# Antibody substitutions against a Pseudoalteromonas lipoyl-binding domain

The binder covers a loop near the target's N-terminus and a neighbouring strand, a surface where exposed hydrophobic side chains lie among glutamates. The target is a lipoyl-binding domain-containing protein from Pseudoalteromonas, and the binder is an antibody Fv. All structures and binding effects here come from calculation rather than experiment.

Target sequence: MDIQAPELFDSMGEAKIAAVYVNDGQAVTANQALFDVELEKAVLEVIAPSAGIVYDFKAKVGDVIHSEQLIMLLREKLPGEQTADKKLPLEEEVAFLKAENARLKQQLKEQQLTAAG

Starting design: VH: QVQLQQSGAEVKKPGSSVKVSCKASGGNFRQSVTSWVRQAPGQGLEWMGGIFPLLDKINYAQKFQGRVTITADESTSTAYMELSSLRSEDTAVYYCAQTTYHPNAPEYWGKGTLVTVSS VL: SYVLTQPPSASGTPGQRVAISCSGSNSNLEKKKVHWYQQLPGAAPKLLIYSNSKRPSGVPDRFSGSNSGTSASLAISRLQSEDEADYYCAATESLQSPVVFGGGTKVTVL

In silico complex, binder last:
């Protein structure tokens, strides 16, 4: 499924990505915010039309985009596919994953995970 | 899913005005275009105009310019259409419909409001 | 002003394919998005096809649409008795543009 920039302008119209709320590979639910588009005097929120997994998402805050430009794709979750729980804000999830990666790289024993519980 | 609730049927005399309401539940009213479309008995669909609250933009069909006023109240998610100087040929069912950026076409429709203009 | 023209009627028997044309003024649909609506007696219009060929969720795949740039078409394959309705094409250029409706086509299932 294609997730495009809204068709709000004539063919010469440009807009910018004002905010991004999801990462490439992230699971989303229907109506979940994906990104914001900065218009002349307003910001339009683009939402997921259905549940799925985001892929081919490379847009960044500040990118110039055009009407109906393809921004990302949305696919069905594969059976048994691991997906992130969305209970945490994005910044907290990124911080957690970075910390876990650093711990795995240092390759310490599971003692702390067992003690922490 | 958006549901559009329109005000009830009205009987009006020629020369008067009518104001039809369209309350949206669900969706994002500010980011939606609410259009007004009428249908006279046995006739086709006729677009009258629309309002886009996000950009504070209103478009009217040229045929109705000067007689129709479309407004919106974001606090109640309600659009209004007022048609003045009513004539017998204004007897019709008046629909509201909402368009979002996807599917980018009037998708959600009210059930219609019958307005009858007779002496 | 810009108008969309449809045949006033079309008919078929159950199981047949029926196609409804929609042409714009000066045979120009190049920058238009064409949408199709079904209207059953006494009901509000229902969106069948948007942006030339896309189906909303819940619309059967036997409804299909196309826009060649000079003409648009709605096709109903495997015609069923419940398809007896009025069908309207509509054209838009953008989210906030005016909507132009065709005159409608009454489809009869024989």
């Amino acid at each position: 499924m294609d997730i495009q920039a809204p068709e709000l302008f004539d063919s010469m119209g440009e807009a910018k990505i004002a905010a991004v709320y999801v990462n490439d590979g992230q699971a989303v639910t229907a109506n979940q915010a994906l990104f914001d588009v900065e218009l002349e005097k307003a910001v339009l929120e683009v939402i997921a039309p259905s549940a799925g997994i985001v892929y081919d998402f490379k847009a960044k805050v500040g990118d110039v985009i055009h009407s109906e430009q393809l921004i990302m794709l949305l696919r069905e979750k594969l059976p048994g596919e691991q997906t992130a729980d969305k209970k945490l804000p994005l910044e907290e999830e990124v911080a957690f994953l970075k910390a876990e990666n650093a711990r795995l790289k240092q390759q310490l024993k599971e003692q702390q995970l067992t003690a922490a519980g | 899913q958006v549901q559009l609730q329109q005000s009830g049927a009205e009987v009006k005399k020629p020369g008067s005005s009518v104001k039809v309401s369209c309350k949206a539940s669900g969706g994002n009213f500010r980011q939606s275009v609410t259009s007004w479309v009428r249908q006279a008995p046995g006739q086709g669909l006729e677009w009258m105009g629309g309002i886009f609250p996000l950009l504070d933009k209103i478009n009217y069909a040229q045929k109705f310019q000067g007689r129709v006023t479309i407004t919106a109240d974001e606090s109640t998610s309600t659009a209004y259409m007022e048609l003045s100087s009513l004539r017998s040929e204004d007897t019709a069912v008046y629909y509201c419909a909402q368009t979002t950026y996807h599917p980018n076409a009037p998708e959600y429709w009210g059930k219609g409001t019958l307005v009858t203009v007779s002496s | 002003s810009y108008v969309l023209t449809q045949p006033p009627s079309a008919s078929g028997t159950p199981g047949q394919r029926v196609a409804i044309s929609c042409s714009g003024s000066n045979s120009n649909l190049e920058k238009k998005k064409v949408h199709w609506y079904q209207q059953l007696p006494g009901a509000a219009p229902k969106l069948l096809i948007y942006s030339n060929s896309k189906r909303p969720s819940g619309v059967p795949d036997r409804f299909s649409g196309s826009n060649s740039g000079t003409s648009a078409s709605l096709a109903i394959s495997r015609l069923q008795s419940e398809d007896e309705a009025d069908y309207y094409c509509a054209a838009t250029e953008s989210l906030q543009s005016p909507v132009v409706f065709g005159g409608g086509t009454k489809v009869t299932v024989l």

Residues are numbered sequentially along each chain. Binder residues are marked VH or VL, and each mutant is compared with the reference, the best design up to that point.

At the start, VH Q31, L54 and Y101 lie along target residues 42 to 47. VH F52 and VL L95 rest on target L8, while VH N104 and VL K33 engage target E7.

## H to Q at VH position 102 and S to L at VL position 94

Predicted binding is stronger, and this mutant becomes the reference. VH H102 has no stable contact, whereas glutamine hydrogen-bonds to the backbone of target D2. VL S94 only grazes target E7, whereas leucine packs against target F9. Either substitution could account for the gain.

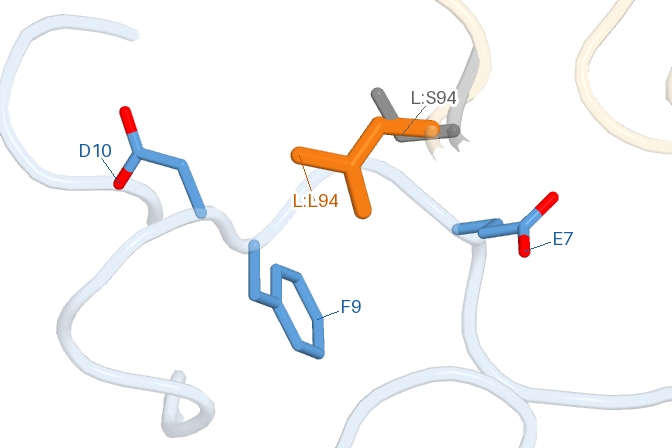
S to L at VL position 94 near target E7, F9 and D10, with the old binder overlaid on the new pose, the old side chain gray, the new one orange and target residues blue. Here and below, any dashes link polar atoms that lie close in one sampled model; the text counts only contacts that most of the models share.

## Y to T at VH position 101

This substitution weakens predicted binding. The CDR-H3 tyrosine packs on target P6 and V46 and hydrogen-bonds to the backbone of target I47. Threonine contacts target P6 and L44 but is probably too short to reach farther. The pose shifts toward target F9, losing packing on target L8 and the backbone bond from VL L95 to target E7.

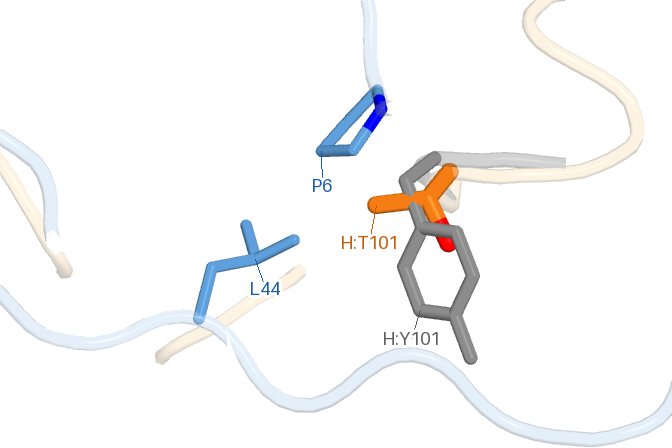
Y to T at VH position 101 near target P6 and L44, with the old binder overlaid on the new pose.

## Y to L at VH position 101 and E to D at VL position 93

The pair is predicted to bind more weakly. VH L101 only brushes target L44, and VL D93 loses the glutamate's marginal contact with target E7. The pose again shifts and gives up packing on target L8. Hydrophobicity alone seems not to replace tyrosine, although the VL substitution may contribute.

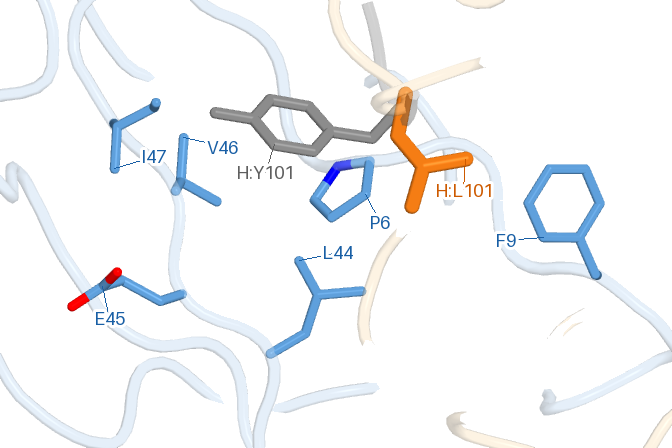
Y to L at VH position 101 near target P6, L44, V46 and I47.

## F to N at VH position 52 and K to R at VL position 33

Predicted binding is much weaker. In the reference, VH F52 packs on target L8, and VL K33 forms salt bridges with target E7 and E68. The mutant has no reliable pose, so the cause could be the lost ring, the bulkier cation or both.

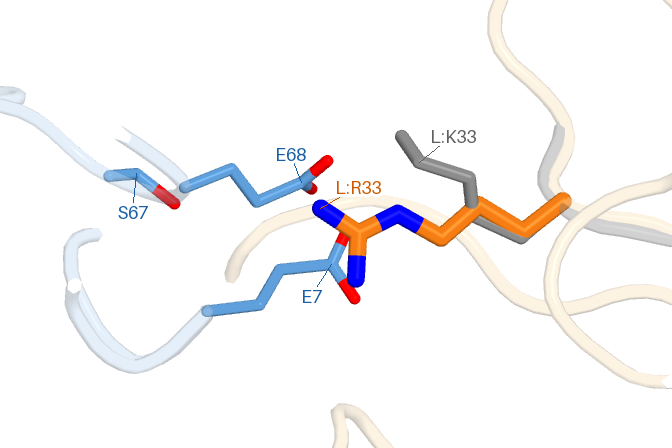
K to R at VL position 33 near target E7 and E68, overlaid on the earlier pose.

## Y to R at VH position 101

Arginine alone makes predicted binding far weaker, leaving no dependable pose. A flexible, charged side chain probably suits target P6 and V46 poorly, despite the acidic residues nearby.

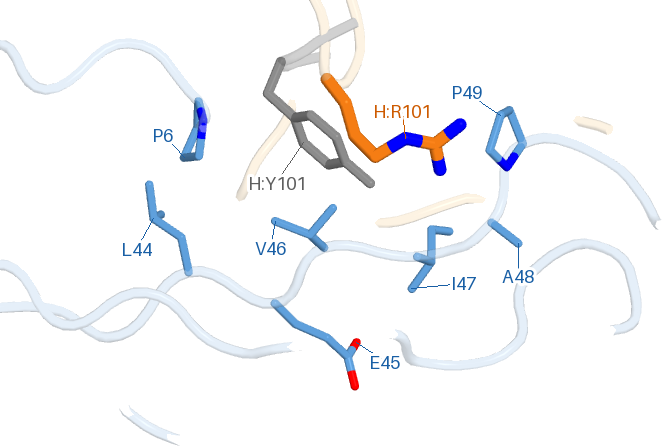
Y to R at VH position 101 near target P6, V46 and I47.

## L to W at VL position 95 and Q to I at VL position 96

The result is stronger predicted binding and a new reference. VL L95 packs on target L8 and bonds to the backbone of target E7. Tryptophan keeps hydrogen bonding to E7 and packs on target E7 and L44. VL I96 trades glutamine's bond to the target L8 backbone for packing on target F9.

VH N104 and VL L94 also gain packing on target E7, while VH F52 leaves target L8. Broader nonpolar coverage by CDR-L3 plausibly explains the gain, but neither substitution is tested alone.

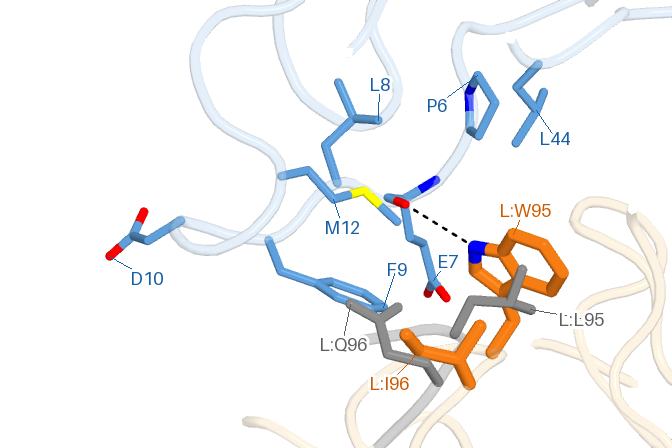
L to W at VL position 95 and Q to I at VL position 96 near target E7, L8, F9 and L44.

## L to R at VL position 94 and I to M at VL position 96

Predicted binding is essentially unchanged, and the reference stays. VL R94 keeps packing on target E7 but exchanges target F9 for a salt bridge with target D10. VL M96 packs on F9 as isoleucine does. VL E93 now lies close to target D10, and that repulsion may offset the salt bridge.

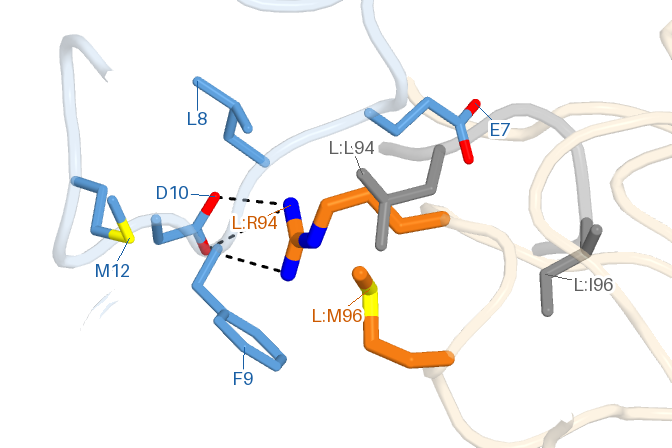
L to R at VL position 94 and I to M at VL position 96 near target E7, F9 and D10.

## L to T at VH position 55 and Y to D at VH position 101

This mutant shows far weaker predicted binding and no trustworthy pose. VH L55 has only glancing contact with target A42, whereas VH Y101 covers target P6, L44 and V46. Putting a carboxylate on that hydrophobic patch is the likelier problem.

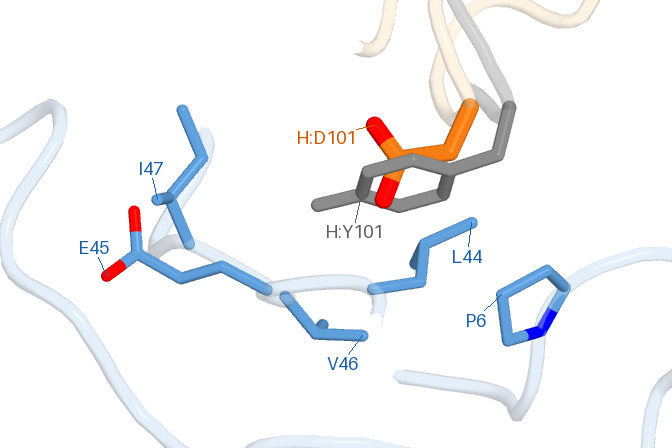
Y to D at VH position 101 near target P6, L44 and V46, overlaid on the earlier pose.

## L to F at VH position 54 and Q to L at VH position 102

Together these make predicted binding much weaker, and the pose is uncertain. VH L54 fits against target A42 and L44, where a rigid ring may be too bulky. VH Q102 only skims target D2 and Q4, though leucine could be unwelcome on that polar edge.

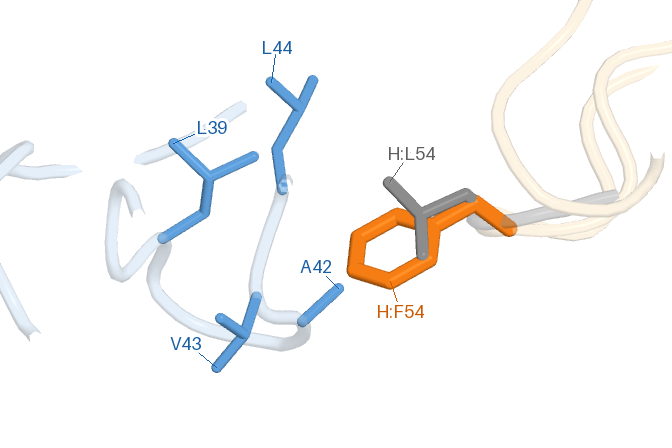
L to F at VH position 54 near target A42 and L44, overlaid on the earlier pose.

## Y to D at VH position 101 and I to S at VL position 96

Far weaker binding is predicted, with no credible pose. Small polar residues replace both the tyrosine on the target strand and the isoleucine on target F9. Both mutants carrying VH D101 fare badly, which points to the aspartate without isolating it.

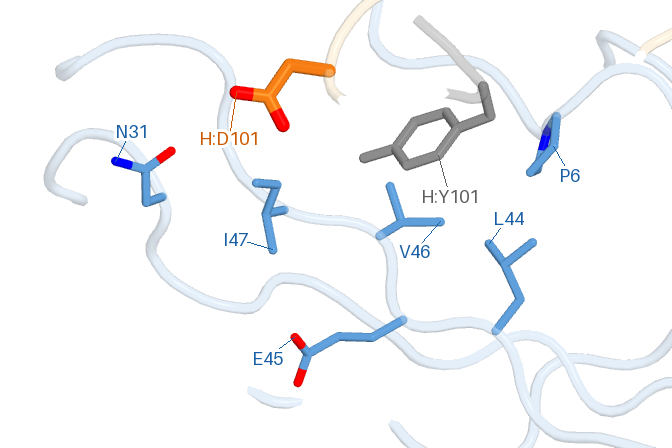
Y to D at VH position 101 near target P6, L44 and V46, overlaid on the earlier pose.

## Y to H at VH position 101 and K to R at VL position 33

Predicted binding becomes much weaker, and the pose is unresolved. Histidine keeps a ring but may lack tyrosine's reach to the backbone of target I47. Arginine also replaces the lysine paired with target E7 and E68, so the effects cannot be separated.

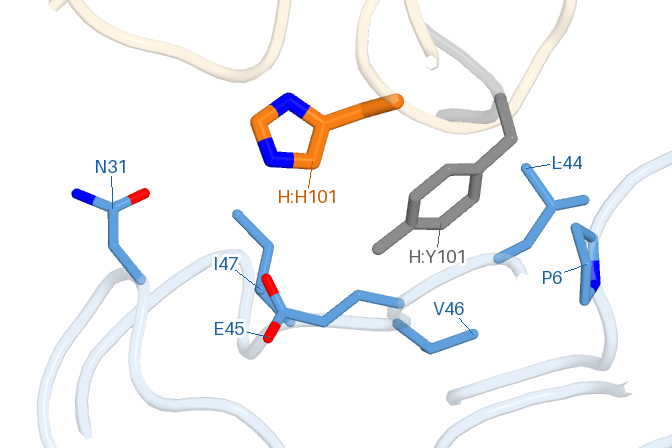
Y to H at VH position 101 near target P6, V46 and I47.

## N to G at VH position 104

With glycine, predicted binding is weaker. Asparagine hydrogen-bonds to and packs on target E7, while glycine makes no lasting contact. VL K33 gains packing on E7, apparently too little to compensate.

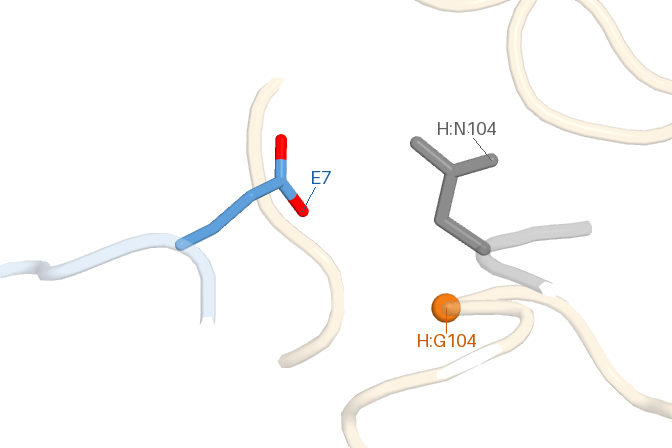
N to G at VH position 104 near target E7.

## N to K at VH position 104 and I to F at VL position 96

Weaker predicted binding follows. VH K104 forms a salt bridge with target E68 but abandons target E7. VL F96 still packs on target F9, though VL L94 no longer does. As with glycine, losing the asparagine's hold on E7 is a plausible cause.

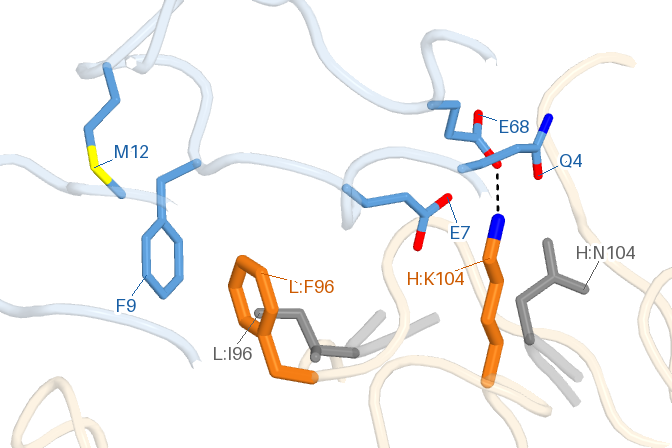
N to K at VH position 104 and I to F at VL position 96 near target E7, F9 and E68.

## P to E at VH position 103

The mutant is predicted to bind far more weakly and cannot be placed reliably. The proline has no persistent target contact, so contacts do not explain this. It may shape CDR-H3 between VH Y101 and N104, or the acidic target may repel glutamate.

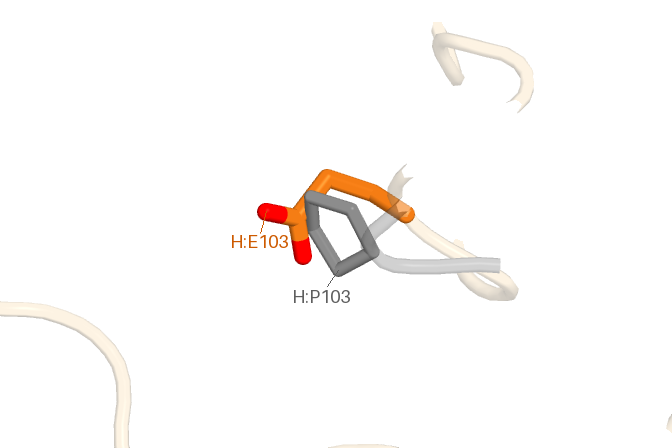
P to E at VH position 103, with no target residue close enough to draw.

## N to K at VH position 28 and K to R at VL position 33

Predicted binding is far weaker, with no convincing pose. VH N28 makes no regular target contact, so suspicion falls on VL R33. Every mutant carrying it fares badly, suggesting that target E7 and E68 suit lysine's geometry, but each has another substitution too.

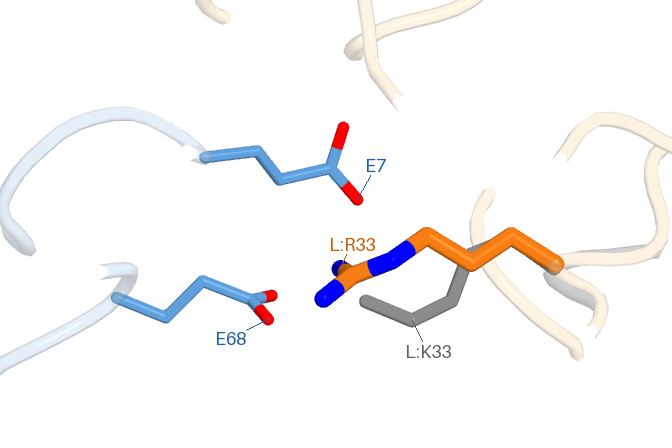
K to R at VL position 33 near target E7 and E68, overlaid on the earlier pose.

## L to P at VH position 54 and Q to L at VH position 102

This combination leaves predicted binding much weaker and the pose undetermined. Proline may bend CDR-H2 and forfeit packing on target A42 and L44. However, VH L102, near target D2 and Q4, accompanies both substitutions at VH position 54 and could explain both results.

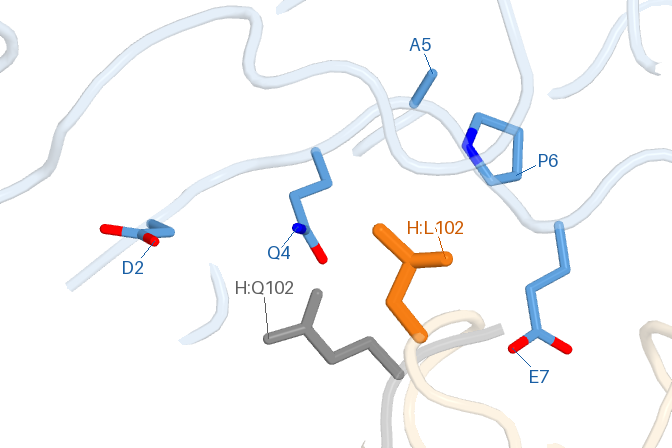
Q to L at VH position 102 near target D2 and Q4.

## L to S at VL position 94

Restoring serine makes predicted binding stronger, and the substitution is kept. Serine packs on target E7 and F9 as leucine does, while VH N104 loses packing on E7 but keeps its hydrogen bond. These contacts do not explain the gain. A small residue may simply fit better beside VL W95 and I96.

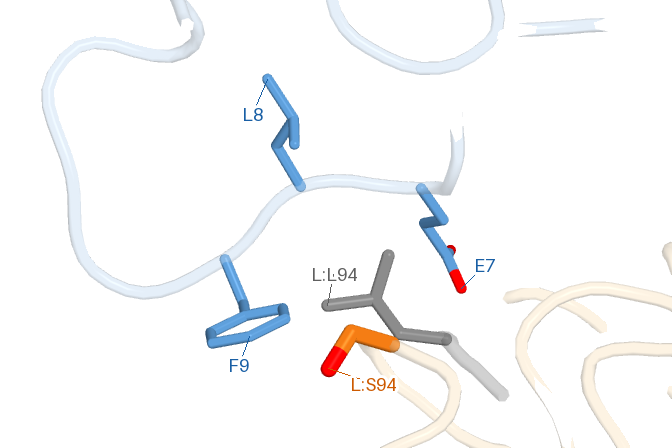
L to S at VL position 94 near target E7, L8 and F9.

## The resulting design

That mutant is the best design overall: VH: QVQLQQSGAEVKKPGSSVKVSCKASGGNFRQSVTSWVRQAPGQGLEWMGGIFPLLDKINYAQKFQGRVTITADESTSTAYMELSSLRSEDTAVYYCAQTTYQPNAPEYWGKGTLVTVSS VL: SYVLTQPPSASGTPGQRVAISCSGSNSNLEKKKVHWYQQLPGAAPKLLIYSNSKRPSGVPDRFSGSNSGTSASLAISRLQSEDEADYYCAATESWISPVVFGGGTKVTVL

It differs from the start by VH Q102, VL W95 and VL I96. Its predicted binding is far stronger, with moderate confidence in the modelled interface.

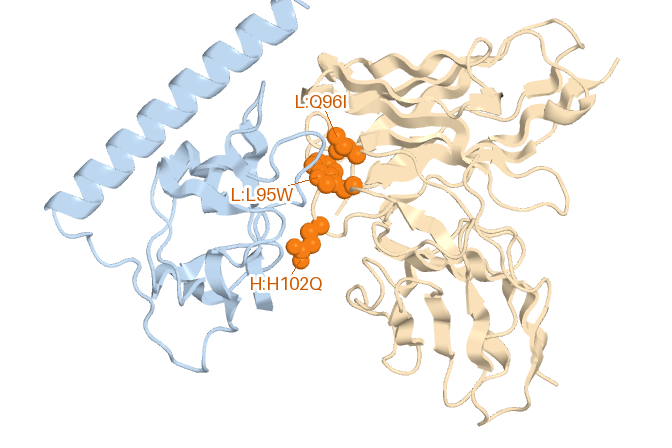
The final complex, with the target pale blue, the binder pale orange and side chains that differ from the start as orange spheres.

## What this target wants from a binder

The predictions favor tyrosine at VH position 101, covering target P6, L44 and V46 and bonding to the backbone of target I47. No replacement tried matches it. VH L54 and Q31 extend the packing along that strand, and VH R30 pairs with target E110, although positions 30 and 31 are untested.

Target E7 appears to want specific polar partners: asparagine at VH position 104 and lysine at VL position 33, which also reaches target E68. Around target F9, the predictions favor tryptophan at VL position 95 and an aliphatic residue at 96, with a small serine at 94.

They disfavor replacing VH Y101, removing the amide of VH N104 and putting glutamate in place of VH P103. Arginine at VL position 33, leucine at VH position 102 and changes to VH F52 or L54 also warrant caution, though that evidence comes only from paired substitutions. New salt bridges to target D10 or E68 bring no predicted gain in the mutants that form them.